The nanobody covered a surface of its target, a bacterial MIP18 family-like domain-containing protein, made mostly of loops. On one side lay the target's P57, E58, I59 and P60, with acidic E58 among nonpolar neighbors. On the other lay a hydrophobic patch of W124, P126, M129, L137 and F139, with T87 and S88 near the site too. Nothing was tested at the bench: all structures and effects on binding are a model's predictions.

Target sequence: MSDKLPEEVIPLAESGGERQPEAKRTDGKSHVDSAPGDTTDLLKESVVAALKTVYDPEIPVNIYELGLIYNIIIDEDQNVHVDMTLTSPACPAAQELPAAARRSIEHIQEVKSAHIEIVFDPPWGPDKMSDVAKVELGFM

Starting nanobody: EVQLVESGGGLVQAGESLRLSCAASGSISDSNYQGWYRQPPGKQREGVAAIIAREPKIYAESVKGRFAISKANAKNTVYLQMNSLRPEDTAVYYCKVTSSDDRYWGQGTQVTVSS

Computed backbone of the complex, before any changes:
């Protein structure tokens, strides 16, 4: 019994640039029914779980619930690319948070590599926080 | 190492205003989180307002439009302006500041709103 990730952080990743079954692009509709066989879906869940272990040092919320993760892309060779922001360009954690996020993803056995791209567009604001983050801060 | 002291509480009538102050004993200009919390009688402490990431503000829904948080970095002080007070706002109000991994709380100031 595992915790389901609360949000769909996972945009439809392009799986493969190779000659892939055409249905692959349109299969986002009927997927996963009973058997979990799609390693990409499991890997994305693992990446999100890893990111939830990384906390902002001054805002006591993990970086995923804080809304710092703008995009997660896993290619067919299991290289992970994450677009991540900071609460401001002058954030004191500007060096440590991306490194911590990268290390957390690299600990996943199936991950071949992890790259964190720091982006500032759109700028982060409190509206990016999930309801979970607001509950953890005591705001409901 | 940082001490926070709240002041400005008291007894007021419904509809009146109060302004709370939270004076810090050290610099808070680099803090990314300053907030006000309150504990109503017999209830758990709840968030009221916060300045997060230096400028943006968040408010509990129950106080939105009535309360305003602000700060003066030069005075190491965080403020809570409370307008249109209601009996439900009766609580001990606490200031919270985080700096790096440290979390500092004040000792609280009582606000009592009578009908």
């Amino acid at each position: 019994m595992s915790d389901k990730l609360p949000e769909e952080v996972i945009p439809l990743a392009e799986s493969g640039g190779e000659r892939q079954p055409e249905a692959k692009r349109t299969d986002g509709k009927s997927h996963v029914d009973s058997a979990p066989g799609d390693t990409t879906d499991l890997l994305k869940e693992s990446v999100v779980a890893a990111l939830k272990t990384v906390y902002d040092p001054e805002i006591p919320v993990n970086i995923y619930e804080l809304g710092l993760i703008y995009n997660i892309i896993i290619d067919e060779d299991q290289n992970v690319h994450v677009d991540m922001t900071l609460t401001s360009p002058a954030c004191p954690a500007a060096q440590e948070l991306p490194a911590a996020a990268r290390r957390s993803i690299e600990h996943i056995q199936e991950v071949k590599s992890a790259h964190i791209e720091i982006v500032f567009d759109p700028p982060w604001g409190p509206d990016k926080m999930s309801d979970v983050a607001k509950v953890e801060l005591g705001f409901m | 190492e940082v001490q926070l002291v709240e002041s400005g509480g008291g007894l007021v009538q419904a509809g009146e205003s109060l302004r709370l102050s939270c004076a810090a004993s050290g610099s808070i200009s680099d803090s990314n989180y300053q907030g006000w919390y309150r504990q109503p009688p017999g209830k758990q402490r709840e968030g009221v307002a916060a300045i997060i990431a230096r400028e943006p503000k968040i408010y509990a829904e129950s106080v939105k439009g009535r309360f305003a948080i602000s700060k003066a970095n030069a005075k190491n002080t965080v403020y809570l302006q409370m307008n249109s007070l209601r009996p439900e706002d009766t609580a001990v109000y606490y200031c919270k500041v985080t700096s790096s991994d440290d979390r500092y709380w004040g000792q609280g100031t009582q606000v009592t709103v009578s009908s």

Residues are numbered sequentially along each chain, not by an antibody scheme. At the start, the binder's N32 (CDR1) and T98 and S100 (CDR3) hydrogen-bonded to target E58, while Y33 and CDR2 lay against the hydrophobic patch. Framework residues Y37 and G47 bonded to the backbone of target L137 and G138, respectively. Each candidate carried replacements in the binder and was compared with the incumbent, the best design up to that point.

## Candidate 1

Y33->R + S99->N ranked far lower than the starting design. In CDR1, Y33 had rested against target L137, whereas S99 in CDR3 only grazed target E58. The variant could not be placed reliably on the target, so its contacts are unknown. Putting a charge where an aromatic ring met a leucine was the likelier problem.

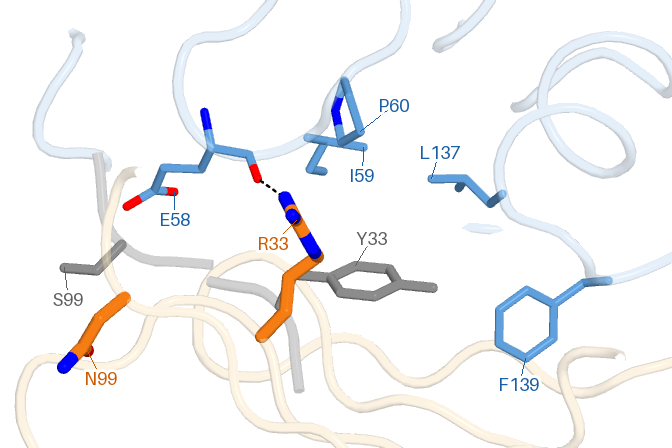
Y33->R + S99->N near target E58, I59, P60, L137 and F139, with old side chains gray, new ones orange and target residues blue. In every panel, a dashed line is a polar contact in that particular model; the discussion ignores those that don't recur across predictions.

## Candidate 2

R54->G + S100->G was computed to be unfavorable. Glycine 54 gave up a faint CDR2 contact with target P92, while glycine 100 kept the backbone hydrogen bond to target E58. Elsewhere, binder A53 lost its packing with target W124, as did binder T98 with E58. The added glycines may have loosened the loops.

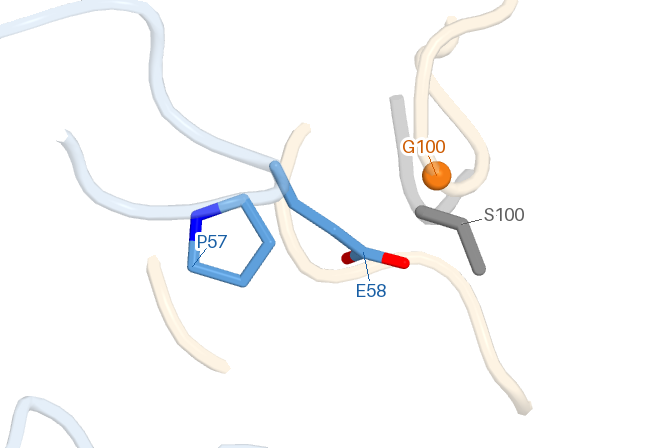
S100->G beside target P57 and E58.

## Candidate 3

Y33->H + A50->Y + Y59->W was predicted to destabilize the complex severely. No trustworthy arrangement emerged. Histidine offered target L137 a smaller, more polar ring, and tyrosine added bulk where the methyl of A50, in CDR2, had met target F139. Either could have been costly; binder Y59 had only brushed F139.

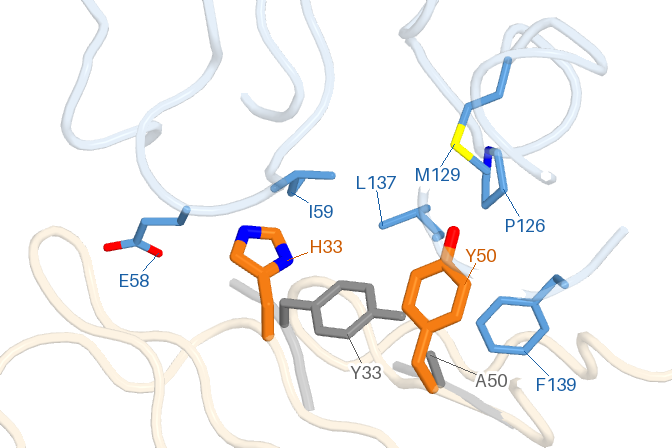
Y33->H + A50->Y laid onto the earlier design's pose, with target E58, I59, P126, M129, L137 and F139.

## Candidate 4

The predicted effect of Y33->T + A50->P + I52->L was strongly negative, and the binding mode became uncertain. Binder I52 had been central, touching target I59, W124, P126 and M129, and leucine branches differently. Threonine also removed the ring at 33, and proline could have distorted the strand at 50, so the causes could not be separated.

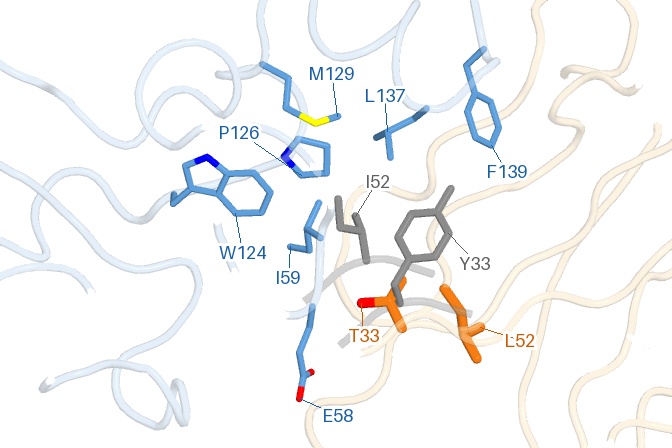
I52->L + Y33->T laid onto the earlier design's pose, with target I59, W124, P126, M129 and L137 among the residues drawn.

## Candidate 5

S31->D + A50->W + D101->G came out far behind in the prediction, with no dependable pose. Binder S31 and D101 had only skimmed target E58 and P57, respectively. Suspicion therefore fell on tryptophan 50, probably too large for the space beside target F139, although aspartate 31 also brought like charge near E58.

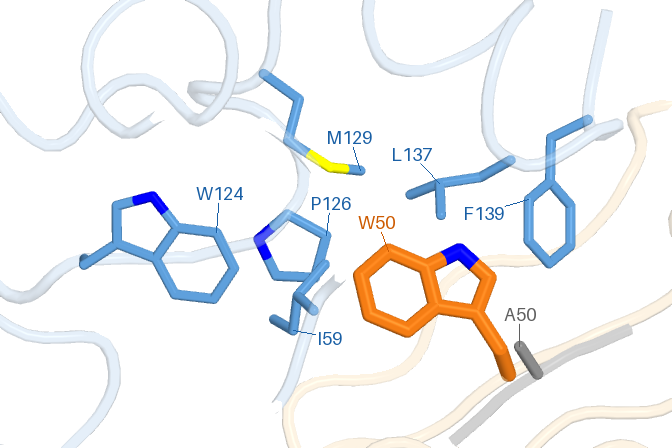
A50->W among target I59, W124, P126, M129, L137 and F139.

## Candidate 6

N32->K + S100->G ranked lower. Lysine kept the backbone bond to target E58, reached target C91 and hydrogen-bonded to target T87. However, it lost asparagine's side-chain bond to E58 and formed no salt bridge in its place. Glycine 100 also lost its backbone bond to E58, so the new contacts apparently did not repay the losses. The starting design remained the incumbent.

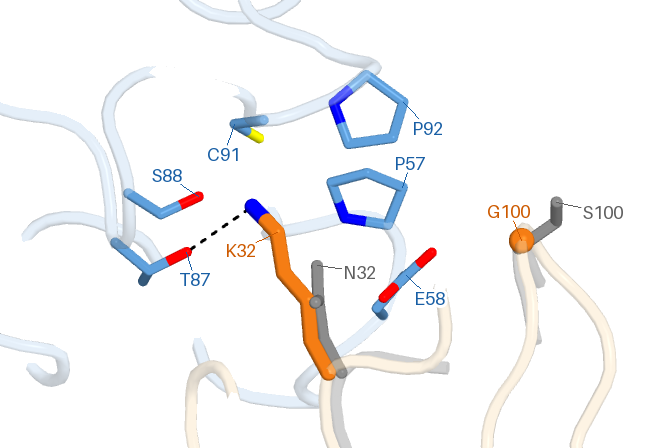
N32->K + S100->G with target P57, E58, T87, S88, C91 and P92.

## Candidate 7

D30->S + R103->Q was computed to be favorable and became the incumbent. Position 30 in CDR1 remained at the fringe of target E58, and glutamine 103 in CDR3 made less contact with target P60 than arginine had. Binder D101 gained a backbone-to-backbone hydrogen bond with target P57. That bond, or removing a negative charge near E58, may explain the gain.

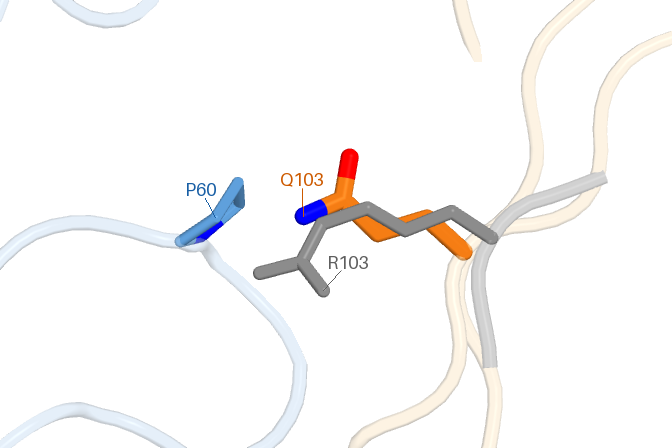
R103->Q next to target P60.

## Candidate 8

T98->N + S100->G + D101->G ranked about level with the incumbent and was not kept. Asparagine 98 preserved the bond to the backbone of target E58 but lost threonine's packing. Glycine 101 gave up the bond and packing with target P57, while glycine 100 restored a backbone bond to E58 that the incumbent lacked. These CDR3 exchanges seemed to cancel.

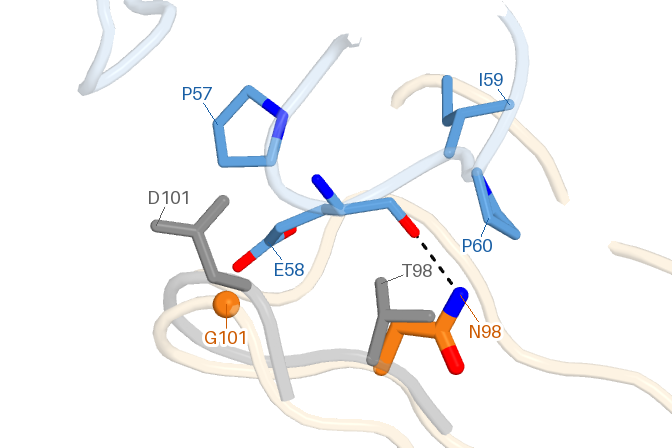
T98->N + D101->G along target P57, E58, I59 and P60.

## Candidate 9

I58->A + T98->Y + D101->L ranked much lower. Binder I58 in CDR2 had nestled against target P126, M129 and F139; alanine scarcely reached P126 and F139. Tyrosine 98 spread over target E58, I59 and P60 but lost the hydrogen bond to E58, and leucine 101 touched target P57 without bonding to it. Binder N32 lost its backbone bond to E58 too. Extra nonpolar contact from CDR3 apparently could not offset weakening both sides of the site.

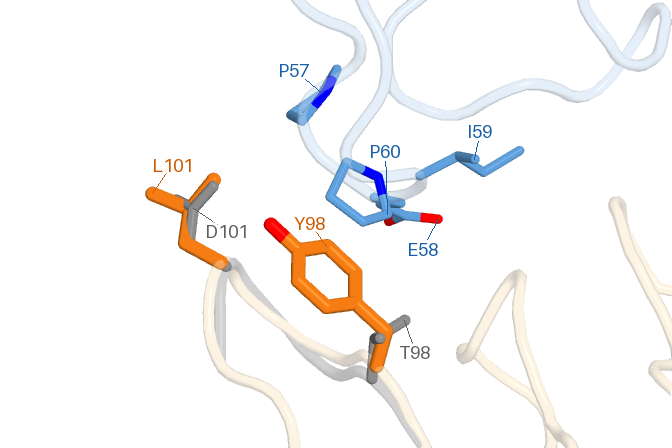
T98->Y + D101->L with target P57, E58, I59 and P60, the old binder laid onto the new pose.

## Candidate 10

For Y33->H + P56->L + D101->E, the predicted effect was large and negative. The model found no convincing placement. Binder P56 in CDR2 had leaned on target P126, and D101 on target P57, so both replacements could have mattered. Still, histidine again stood in for the tyrosine that met target L137, adding to the suspicion that position 33 disfavored polar substitutes.

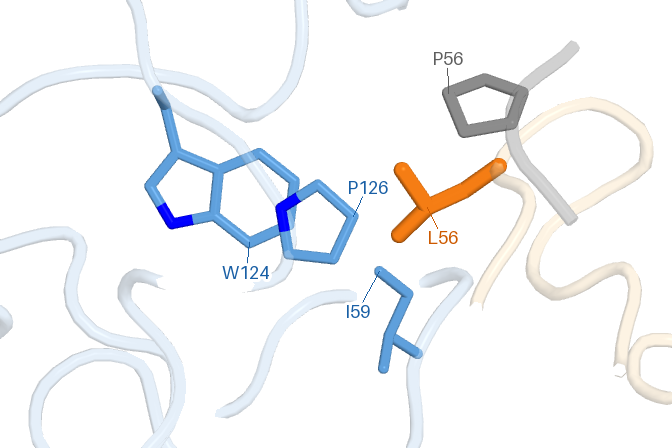
P56->L near target I59, W124 and P126.

## Candidate 11

N32->L + R54->G + Y59->F was computed to be roughly neutral, and the incumbent stayed. Leucine 32 retained the backbone bond and packing with target E58 and added contact with target C91. Glycine 54 shed marginal contacts with target A90 and P92, and phenylalanine 59 grazed target F139 as tyrosine had. A backbone bond needs no particular side chain, which may explain the tolerance at 32.

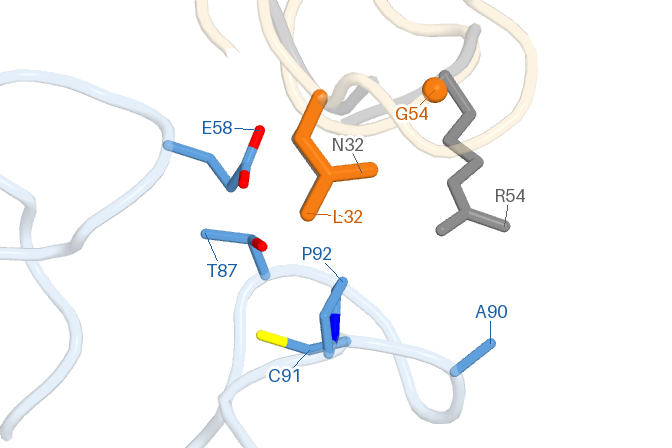
N32->L + R54->G with target E58, T87, A90, C91 and P92.

## Candidate 12

A50->L + I52->L + D101->I was predicted to be heavily destabilizing, leaving the pose unresolved. Binder A50 had met target F139, I52 had met target I59, W124 and M129, and D101 had bonded to target P57. Both CDR2 replacements stayed hydrophobic, suggesting that shape mattered as well. Because I52->L again accompanied a change at 50, its own cost remained unknown.

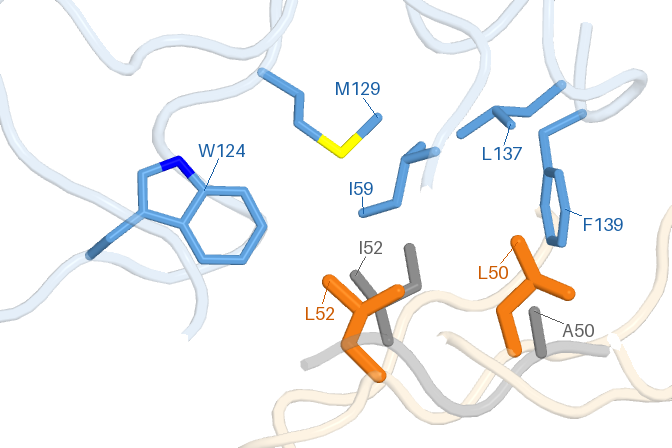
I52->L + A50->L against target I59, W124, M129, L137 and F139.

## Candidate 13

A53->G + P56->N + S99->R came out ahead in the prediction and was carried forward. Glycine 53 surrendered packing with target T87 and W124, only brushing S88. In exchange, asparagine 56 touched target W124 as well as P126, and binder I52 gained contact with T87. CDR2 may thus have settled into a better fit. Arginine 99 stayed peripheral to target E58, though its charge might have helped at a distance.

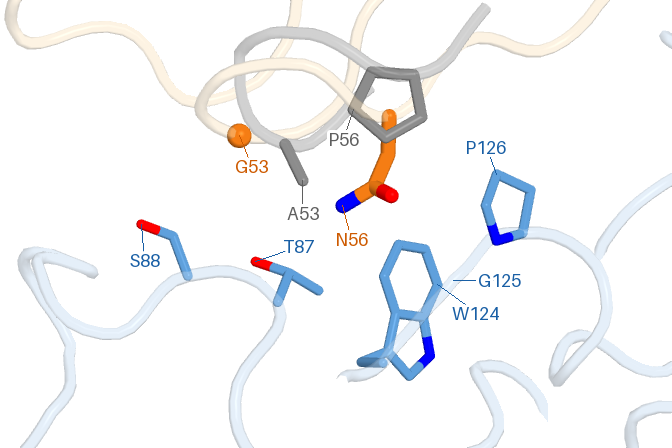
P56->N + A53->G with target T87, S88, W124, G125 and P126.

## Candidate 14

N56->H + I58->T + S100->F ranked below the new incumbent. Histidine 56 added hydrogen bonds to the backbone of target T87 and W124, and phenylalanine 100 kept the backbone bond to target E58. But the smaller, polar threonine 58 lost target M129, while binder N32 lost a hydrogen bond to T87 and I52 its packing there. These losses plausibly outweighed the new bonds.

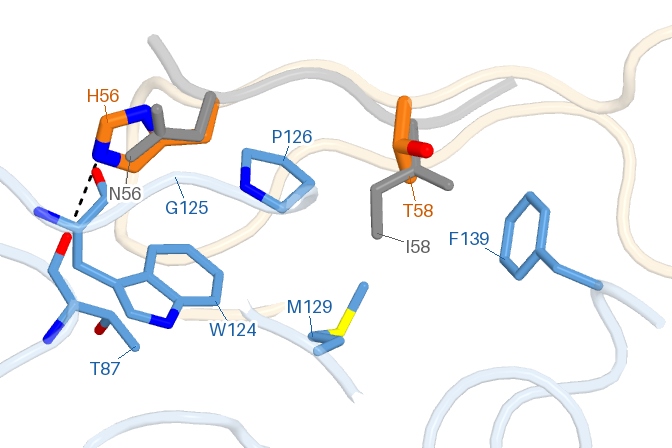
N56->H + I58->T with target T87, W124, G125, P126, M129 and F139.

## Candidate 15

N32->L + Y33->D + Y59->F was computed to be highly unfavorable, and no credible complex formed in the model. The replacements at 32 and 59 had appeared in a neutral candidate, though on an earlier incumbent in which N32 did not bond to target T87. That pointed mainly to aspartate 33, a short, charged side chain replacing a ring that now touched target I59 and L137.

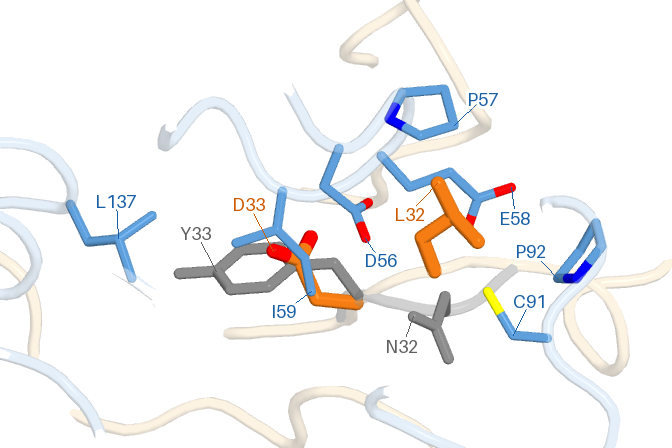
N32->L + Y33->D laid onto the earlier design's pose, with target E58, I59, C91 and L137 among the residues drawn.

## Candidate 16

Y33->F + I58->L + D101->G was predicted to stabilize the complex and took over as incumbent. Phenylalanine 33 kept contact with target I59, though not L137, and leucine 58 still reached target P126, M129 and F139. Glycine 101 lost the bond to target P57, while framework Y37 gained packing with F139. The hydrophobic side chains may have fitted together better, but no single replacement could be credited.

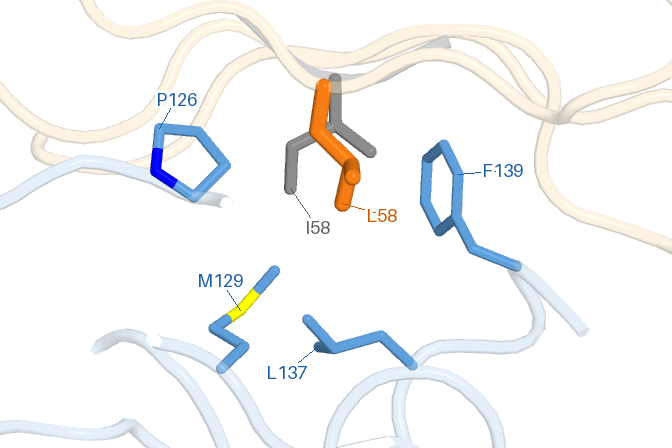
I58->L among target P126, M129, L137 and F139.

## Candidate 17

A50->Y + L58->W fell far behind in the prediction, without a reliable binding mode. Both binder positions had contacted target F139, and L58 also touched target P126 and M129. Adding large rings at both probably overfilled the space, consistent with the steep predicted loss in every candidate that replaced A50.

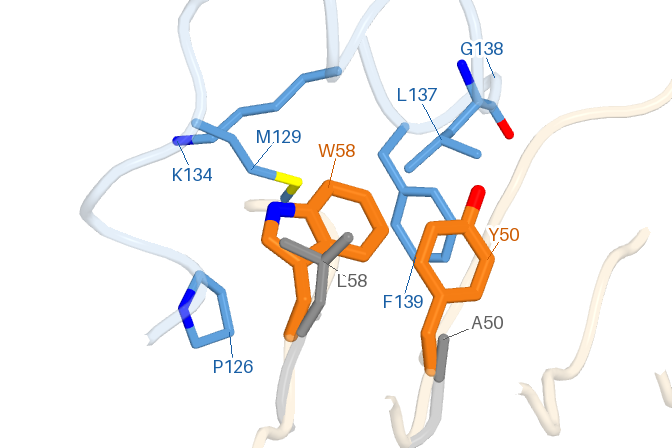
L58->W + A50->Y laid onto the earlier design's pose, with target P126, M129, K134, L137, G138 and F139.

## The resulting design

Candidate 16 was the best overall, ranking far higher than the start, with a confidently predicted interface. It carried D30->S + Y33->F + A53->G + P56->N + I58->L + S99->R + D101->G + R103->Q.

Final nanobody: EVQLVESGGGLVQAGESLRLSCAASGSISSSNFQGWYRQPPGKQREGVAAIIGRENKLYAESVKGRFAISKANAKNTVYLQMNSLRPEDTAVYYCKVTRSGDQYWGQGTQVTVSS

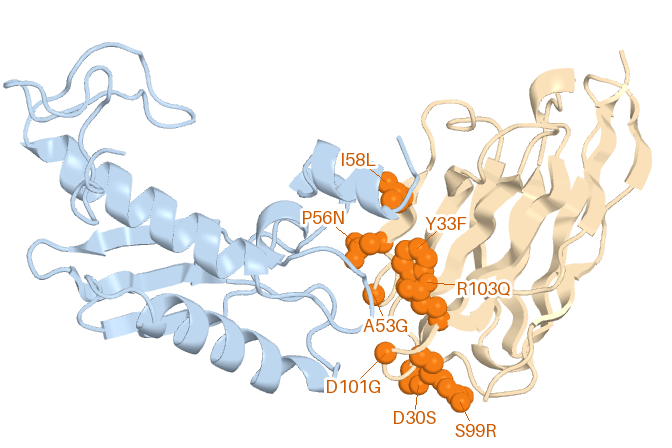
The whole final complex, with the target pale blue, the binder pale orange and side chains that differ from the start as orange spheres.

## What this target wants

Because replacements always came in groups, these preferences are inferences. The predictions favored closely fitted hydrophobic side chains in the binder: phenylalanine or tyrosine at 33 against target I59, alanine at 50 against F139, isoleucine at 52 against I59, T87 and W124, and leucine or isoleucine at 58 against P126, M129 and F139. Asparagine at 56, together with glycine at 53, suited the edge by target W124.

They also favored keeping the hydrogen bonds around target E58, made by the binder's backbone at 32 and 100 and by a small polar residue such as threonine at 98. Framework Y37 and G47, never varied, held the target's backbone at L137 and G138. Binder positions 54, 59 and 101 appeared more forgiving.

The changes to avoid, by these predictions, were charged or small polar residues and histidine at 33, anything larger than alanine at 50, shrinking or greatly enlarging 58, and new contacts gained at the expense of the bonds to target E58.